# Designing a minibinder for a BLUF domain-containing protein

The target is a BLUF domain-containing protein from Hyphomicrobiales.

Target sequence: MAVRLVYASKLASGVKSSDIDAIAATSADRNARRGITGILALDGDHVCQILEGPDADVSSLFDTIIKDRRHEGVVELHRTPIDRPRFAGWGMARRPMIDVVMMAYAD

Starting binder: MSFFSLFVIAVIVFRANKNLSKEEQKKAVRKILFKVLKVFYPDYTDEEIEEAIDKVLKALDKLIKNQ

Every structure and change in binding described here is computed, not measured.

## The first helix and its leading loop

Trial 1: what does p.Arg15Asp do, given that binder Arg15 lies against target Ala104 and Tyr105 and hydrogen-bonds to Ala104's backbone?

Prediction: The modelled interaction gets weaker. Asp15 only grazes Ala104, and binder Lys18 loses its hydrogen bond to target Asp107. Aspartate probably lacks the reach and hydrogen-bond donors this site favors.

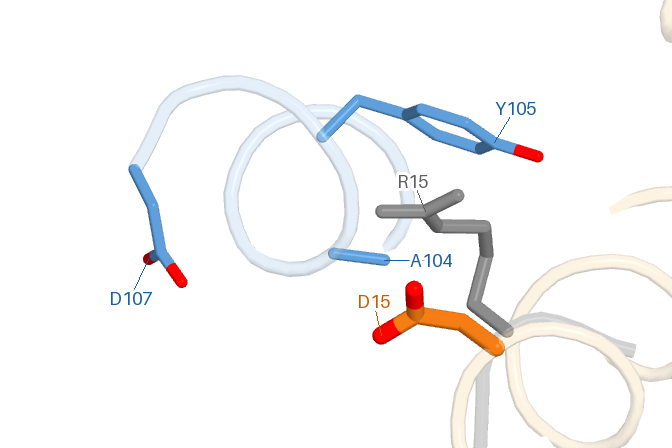
p.Arg15Asp near target Ala104, Tyr105 and Asp107, with the old side chain gray, the new one orange and target residues blue. Dashes in these pictures mark polar contacts in a single prediction; only those that persist from model to model count as bonds in the text.

Trial 2: binder Ser2 hydrogen-bonds to target Asp43, so what follows from p.Ser2Arg?

Prediction: Predicted affinity increases, and this becomes the best design so far. Arg2 rests against target Asp43 and His46, and binder Ser5 gains hydrogen bonds to both. A positive charge likely suits the acidic Asp43.

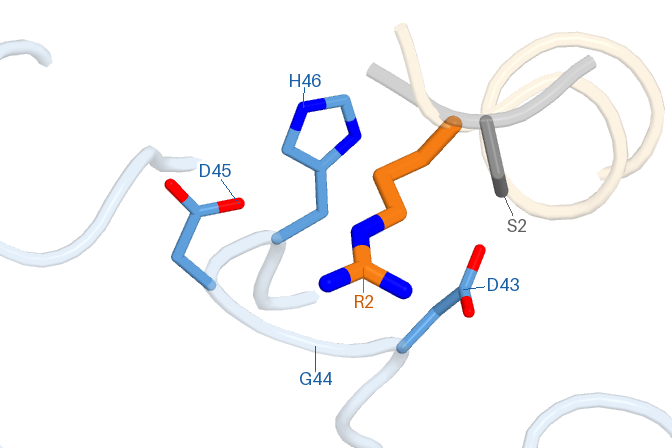
p.Ser2Arg beside target Asp43 through His46.

## Contacts across the first two helices

Trial 3: what about p.Phe4Ile + p.Ser5Ala + p.Val36Gly + p.Phe40Met? On the target, Phe4 touches Met97 and Ile98, Ser5 bonds to Asp43 and His46, Val36 meets Val75, and Phe40 covers Ala8, Ser9, Lys10 and His46.

Prediction: The set is computed to be unfavorable. Ile4 and Gly36 make only glancing contact, Ala5 forms no hydrogen bonds, and Met40 misses target His46. Thinner packing may be responsible, but no replacement can be singled out.

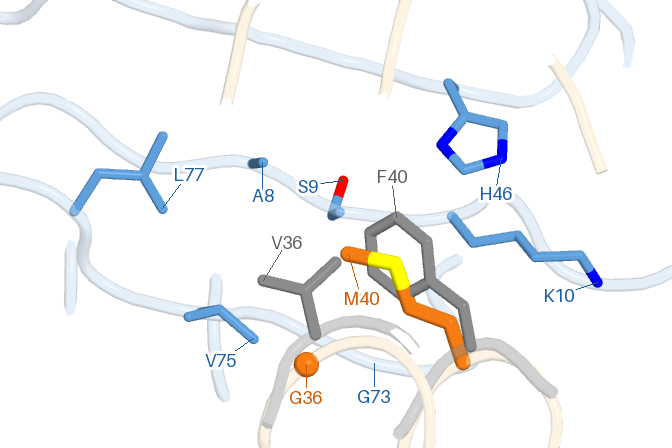
p.Phe40Met and p.Val36Gly near target Ala8, Lys10, His46 and Val75.

Trial 4: how does p.Phe40Gln fare alone, in place of the ring covering target Ala8 through Lys10 and His46?

Prediction: It is expected to reduce affinity. Gln40 hydrogen-bonds to target Lys10, His46 and Gly73 but leaves Ala8, while binder Ser5 loses its bond to His46. The new bonds apparently do not repay these losses.

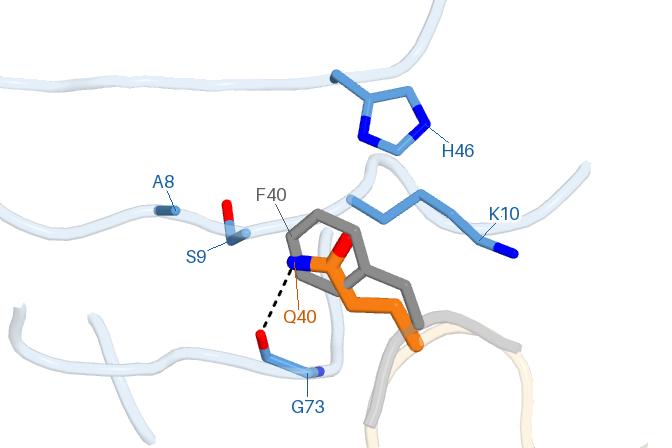
p.Phe40Gln among target Ala8, Ser9, Lys10, His46 and Gly73.

Trial 5: does p.Val39Ala matter, where the valine touches target Gly73 and Val75?

Prediction: Predicted affinity is essentially unchanged, and the replacement is not kept. Ala39 just brushes both residues, suggesting that the valine's packing adds little.

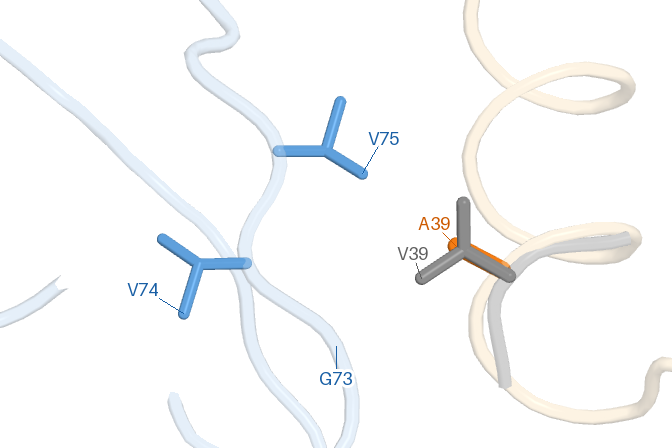
p.Val39Ala facing target Gly73 through Val75.

Trial 6: what happens with p.Phe4Tyr, at the ring resting on target Met97 and Ile98?

Prediction: It is predicted to be harmless, but is not adopted. Tyr4 touches target Asp43 and Met97 and hydrogen-bonds to Ile98's backbone, perhaps an even trade for the packing lost on Ile98.

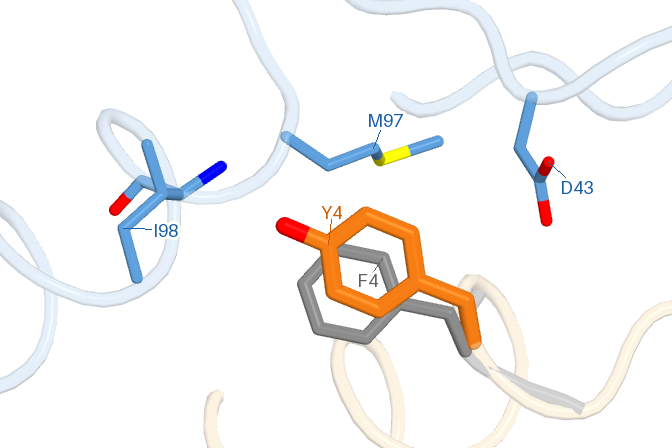
p.Phe4Tyr near target Asp43, Met97 and Ile98.

Trial 7: binder Ile32 touches target Leu77, so what does p.Ile32Leu change?

Prediction: The modelled interaction stays about the same, and Ile32 remains. Leucine keeps the contact, so either hydrophobic shape seems to serve.

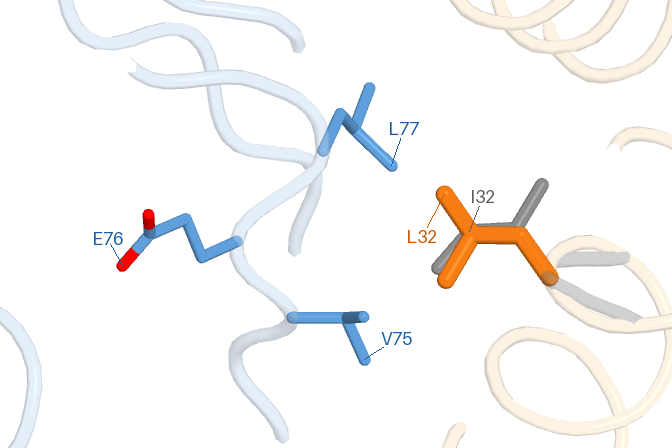
p.Ile32Leu beside target Val75 through Leu77.

Trial 8: what is the effect of p.Arg2Asp, where the arginine lies against target Asp43 and His46?

Prediction: Predicted affinity decreases sharply. Asp2 puts a negative charge beside target Asp43, and binder Ser5 loses some hydrogen bonding. Repulsion is the likely cause, consistent with arginine outperforming serine here.

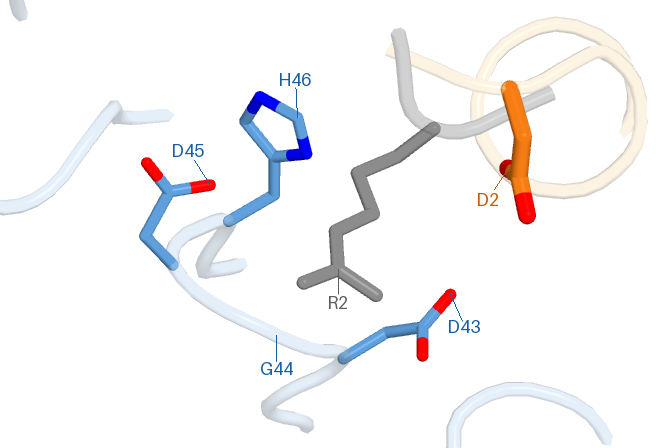
p.Arg2Asp beside target Asp43 through His46.

Trial 9: how does p.Val8Asn + p.Arg15Ile + p.Ala16Asn + p.Phe40Glu fare? On the target, Val8 touches Met97, Val100 and Val101, Arg15 meets Ala104 and Tyr105, Ala16 meets His78, and Phe40 covers Ala8 through Lys10 and His46.

Prediction: The combination is computed to be highly unfavorable, with no reliable bound structure. Polar groups at formerly nonpolar contacts may be to blame.

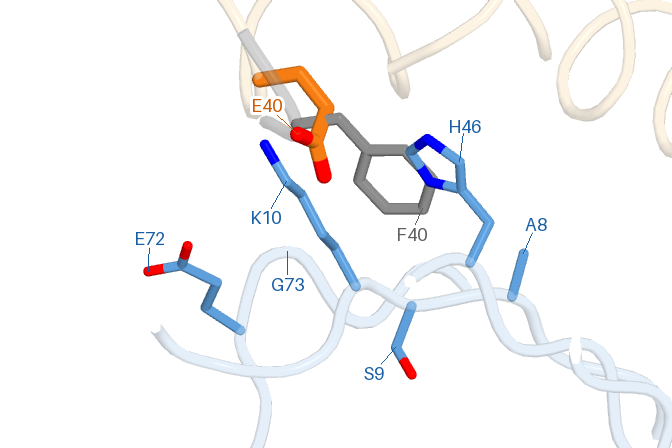
p.Phe40Glu near target Ala8, Lys10, His46 and Glu72.

Trial 10: what comes of p.Phe4Trp + p.Val36Phe + p.Tyr41His + p.Leu63Met? On the target, Phe4 touches Met97 and Ile98, Val36 meets Val75, Tyr41 touches Lys10 and bonds to His46, and Leu63 meets Tyr105.

Prediction: The modelled interaction gets much weaker, and the binder's placement is uncertain. Larger rings at 4 and 36 might crowd the interface, though their effects are not isolated.

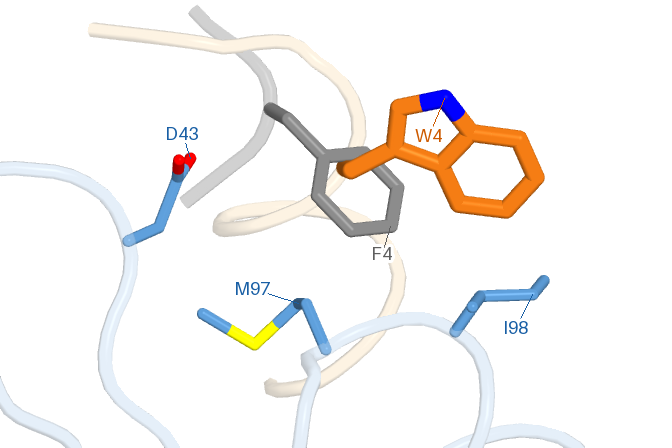
p.Phe4Trp near target Asp43, Met97 and Ile98.

Trial 11: what about p.Phe4Tyr + p.Ser5Ala + p.Val8Ile + p.Phe40Gln? On the target, Phe4 touches Met97 and Ile98, Ser5 bonds to Asp43 and His46, Val8 meets Met97, Val100 and Val101, and Phe40 covers Ala8 through Lys10 and His46.

Prediction: Together they are expected to enhance affinity, giving a new best design so far. On the target, Tyr4 touches Asp43, Ala5 meets Asp43 and His46, Ile8 trades Val100 for Ile98, and Gln40 hydrogen-bonds to Lys10 and Gly73. Alone, Tyr4 was neutral and Gln40 unfavorable, so the gain may come from Ala5, Ile8 or the combination.

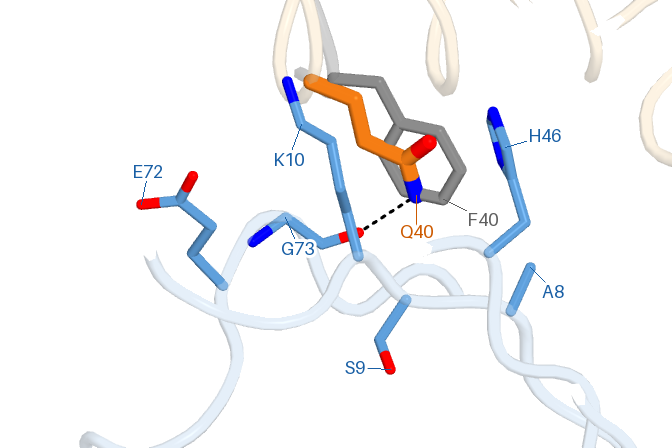
p.Phe40Gln among target Ser9, Lys10, His46 and Gly73.

Trial 12: what does p.Tyr4Asp + p.Ile12Lys + p.Arg15Ser + p.Tyr41Asn do? On the target, Tyr4 touches Asp43, Ile12 meets Val100 and Tyr105, Arg15 meets Tyr105, and Tyr41 touches Lys10 and bonds to His46.

Prediction: Predicted affinity decreases greatly, and no dependable complex emerges. An acid near target Asp43 and a lysine in a hydrophobic patch are both plausible causes.

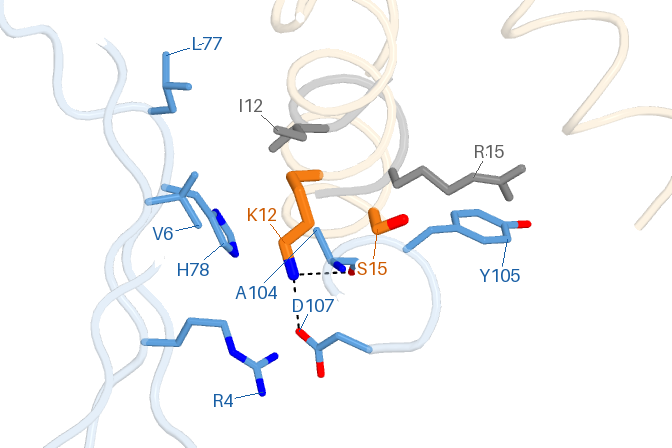
p.Ile12Lys and p.Arg15Ser near target Val6, Leu77, Tyr105 and Asp107.

## The first helix against target Leu77, His78 and Tyr105

Trial 13: can p.Arg15Met stand in for the arginine lying on target Tyr105?

Prediction: It is predicted to be harmful. Met15 still touches Tyr105, so packing does not explain the loss. The missing positive charge near target Asp107 might, which would also fit the result with aspartate.

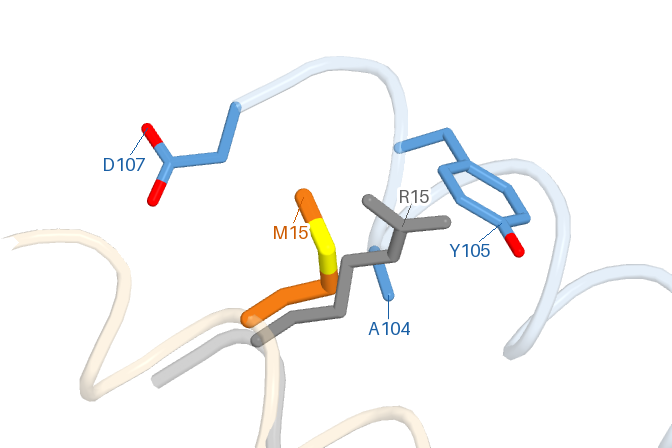
p.Arg15Met near target Ala104, Tyr105 and Asp107.

Trial 14: binder Ala16 touches target His78, so what follows from p.Ala16Pro?

Prediction: The modelled interaction gets far weaker, with no trustworthy binding arrangement. Proline lacks a backbone hydrogen-bond donor and probably distorts the helix.

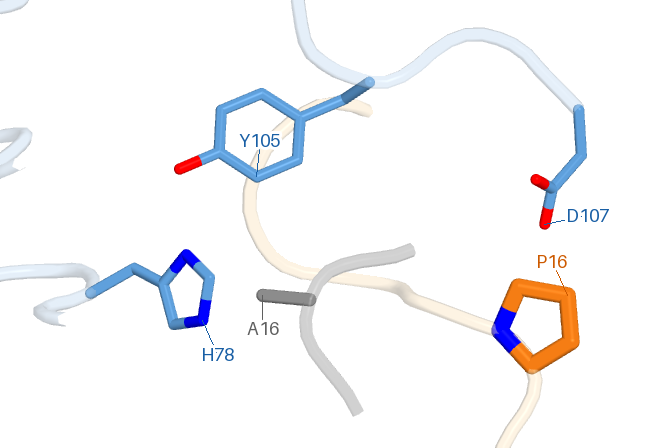
p.Ala16Pro laid onto the earlier design's pose, near target His78, Tyr105 and Asp107.

Trial 15: what happens with p.Val13Met, where the valine meets target Leu77?

Prediction: This is computed to be strongly unfavorable, and the binder cannot be placed with confidence. The longer side chain may not fit, but there are no contacts to confirm it.

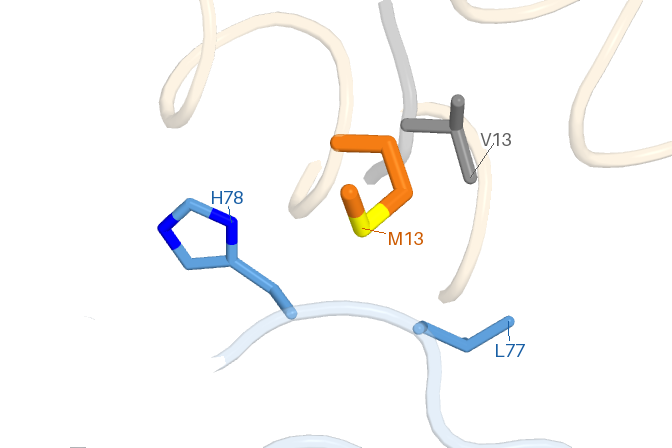
p.Val13Met beside target Leu77 and His78.

Trial 16: how does p.Ile8Tyr + p.Ile12Met + p.Arg15Met + p.Ala16Leu fare? On the target, Ile8 touches Met97, Ile98 and Val101, Ile12 meets Val100 and Tyr105, Arg15 meets Tyr105, and Ala16 meets His78.

Prediction: The set is expected to reduce affinity severely. Met12 newly reaches target Cys48 and Val101, and Leu16 reaches Val6 and Ala104, but Tyr8 loses Ile98 and binder Arg2 loses its hydrogen bond to target Asp43. Added bulk may shift the helix, and Met15 was already unfavorable alone.

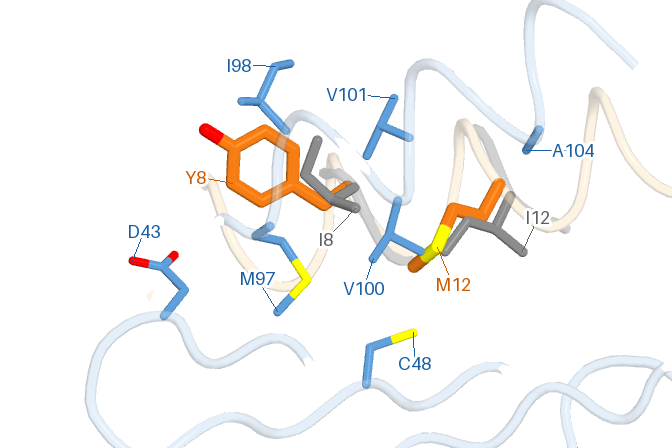
p.Ile12Met and p.Ile8Tyr near target Cys48, Met97, Val100 and Val101.

Trial 17: what does p.Ala16Ser do at the alanine's contact with target His78?

Prediction: Predicted affinity decreases steeply, although Ser16 gains a hydrogen bond to His78. Binder Tyr4 loses contact with target Asp43, but that hardly explains so large a drop. The site may need alanine's small, nonpolar, helix-favoring character.

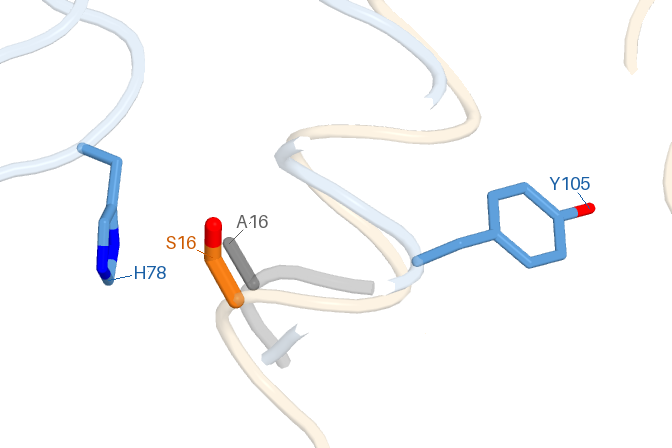
p.Ala16Ser beside target His78 and Tyr105.

## Packing near target Gly73 and Leu77

Trial 18: what does p.Val39Ala do now that the valine touches only target Gly73?

Prediction: It is predicted to be helpful and is carried forward. Ala39 keeps the same contact, leaving the gain unexplained. Its neutral result earlier suggests a dependence on other residues, perhaps the neighboring binder Gln40.

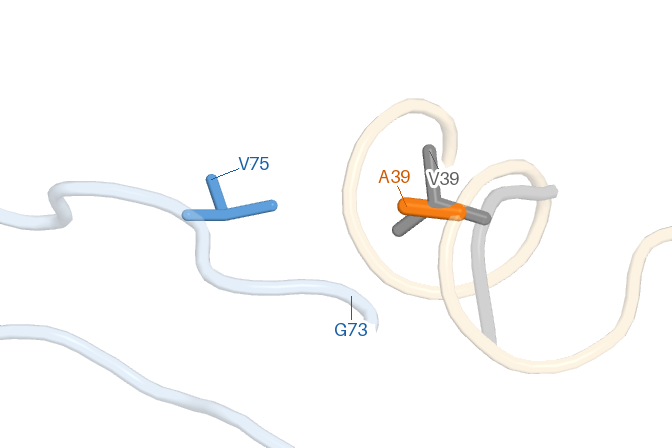
p.Val39Ala facing target Gly73 and Val75.

Trial 19: what about p.Ile12Leu, where the isoleucine sits among target Leu77, Val100 and Tyr105?

Prediction: The modelled interaction gets weaker. Leu12 keeps those partners and adds target Val6, but binder Ile8, Ile9 and Val13 lose target Val101, Ala8 and Leu77, respectively. The different branching probably disturbs neighboring packing.

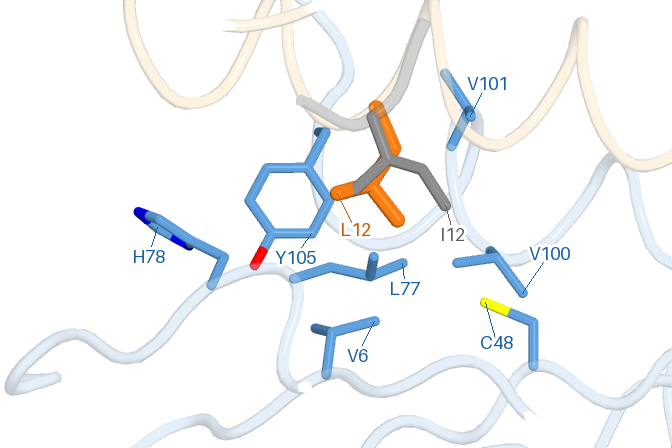
p.Ile12Leu among target Val6, Leu77, Val100 and Tyr105.

## What does this target want from a binder?

The best design overall comes from trial 18 and carries p.Ser2Arg + p.Phe4Tyr + p.Ser5Ala + p.Val8Ile + p.Val39Ala + p.Phe40Gln. Its predicted binding is far stronger than the starting binder's, with a confidently modelled interface.

Final binder: MRFYALFIIAVIVFRANKNLSKEEQKKAVRKILFKVLKAQYPDYTDEEIEEAIDKVLKALDKLIKNQ

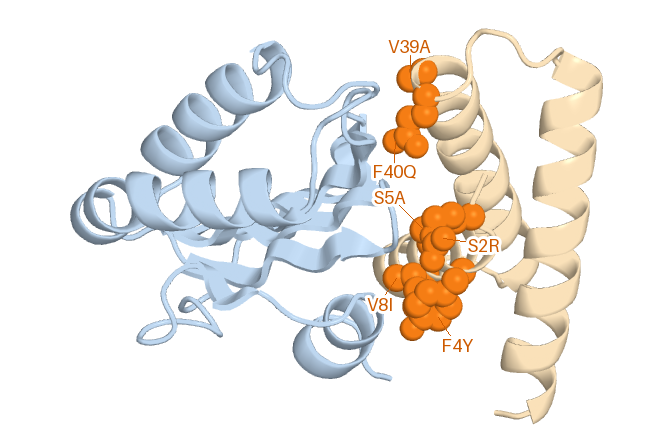
The final complex, with the target pale blue, the binder pale orange and side chains that differ from the start as orange spheres.

The predictions favor a hydrophobic first helix flanked by positive charges. Binder Arg2 and Arg15 form salt bridges with target Asp43 and Asp107, respectively. Between them, binder Ile8, Ile9, Val11, Ile12 and Val13 cover a patch including target Leu77, Met97, Ile98, Val100 and Val101. Position 4 accepts phenylalanine or tyrosine, and position 16 favors alanine against target His78.

Further along, binder Val36 rests on target Val75, and Tyr41 hydrogen-bonds to target His46. Binder Ala39 and Gln40, beside target Gly73, are favored only in the company of other replacements.

The predictions argue against acids at binder positions 2 and 15, methionine at 13 or 15, leucine at 12, and proline or serine at 16. An extra contact or hydrogen bond does not by itself raise predicted affinity.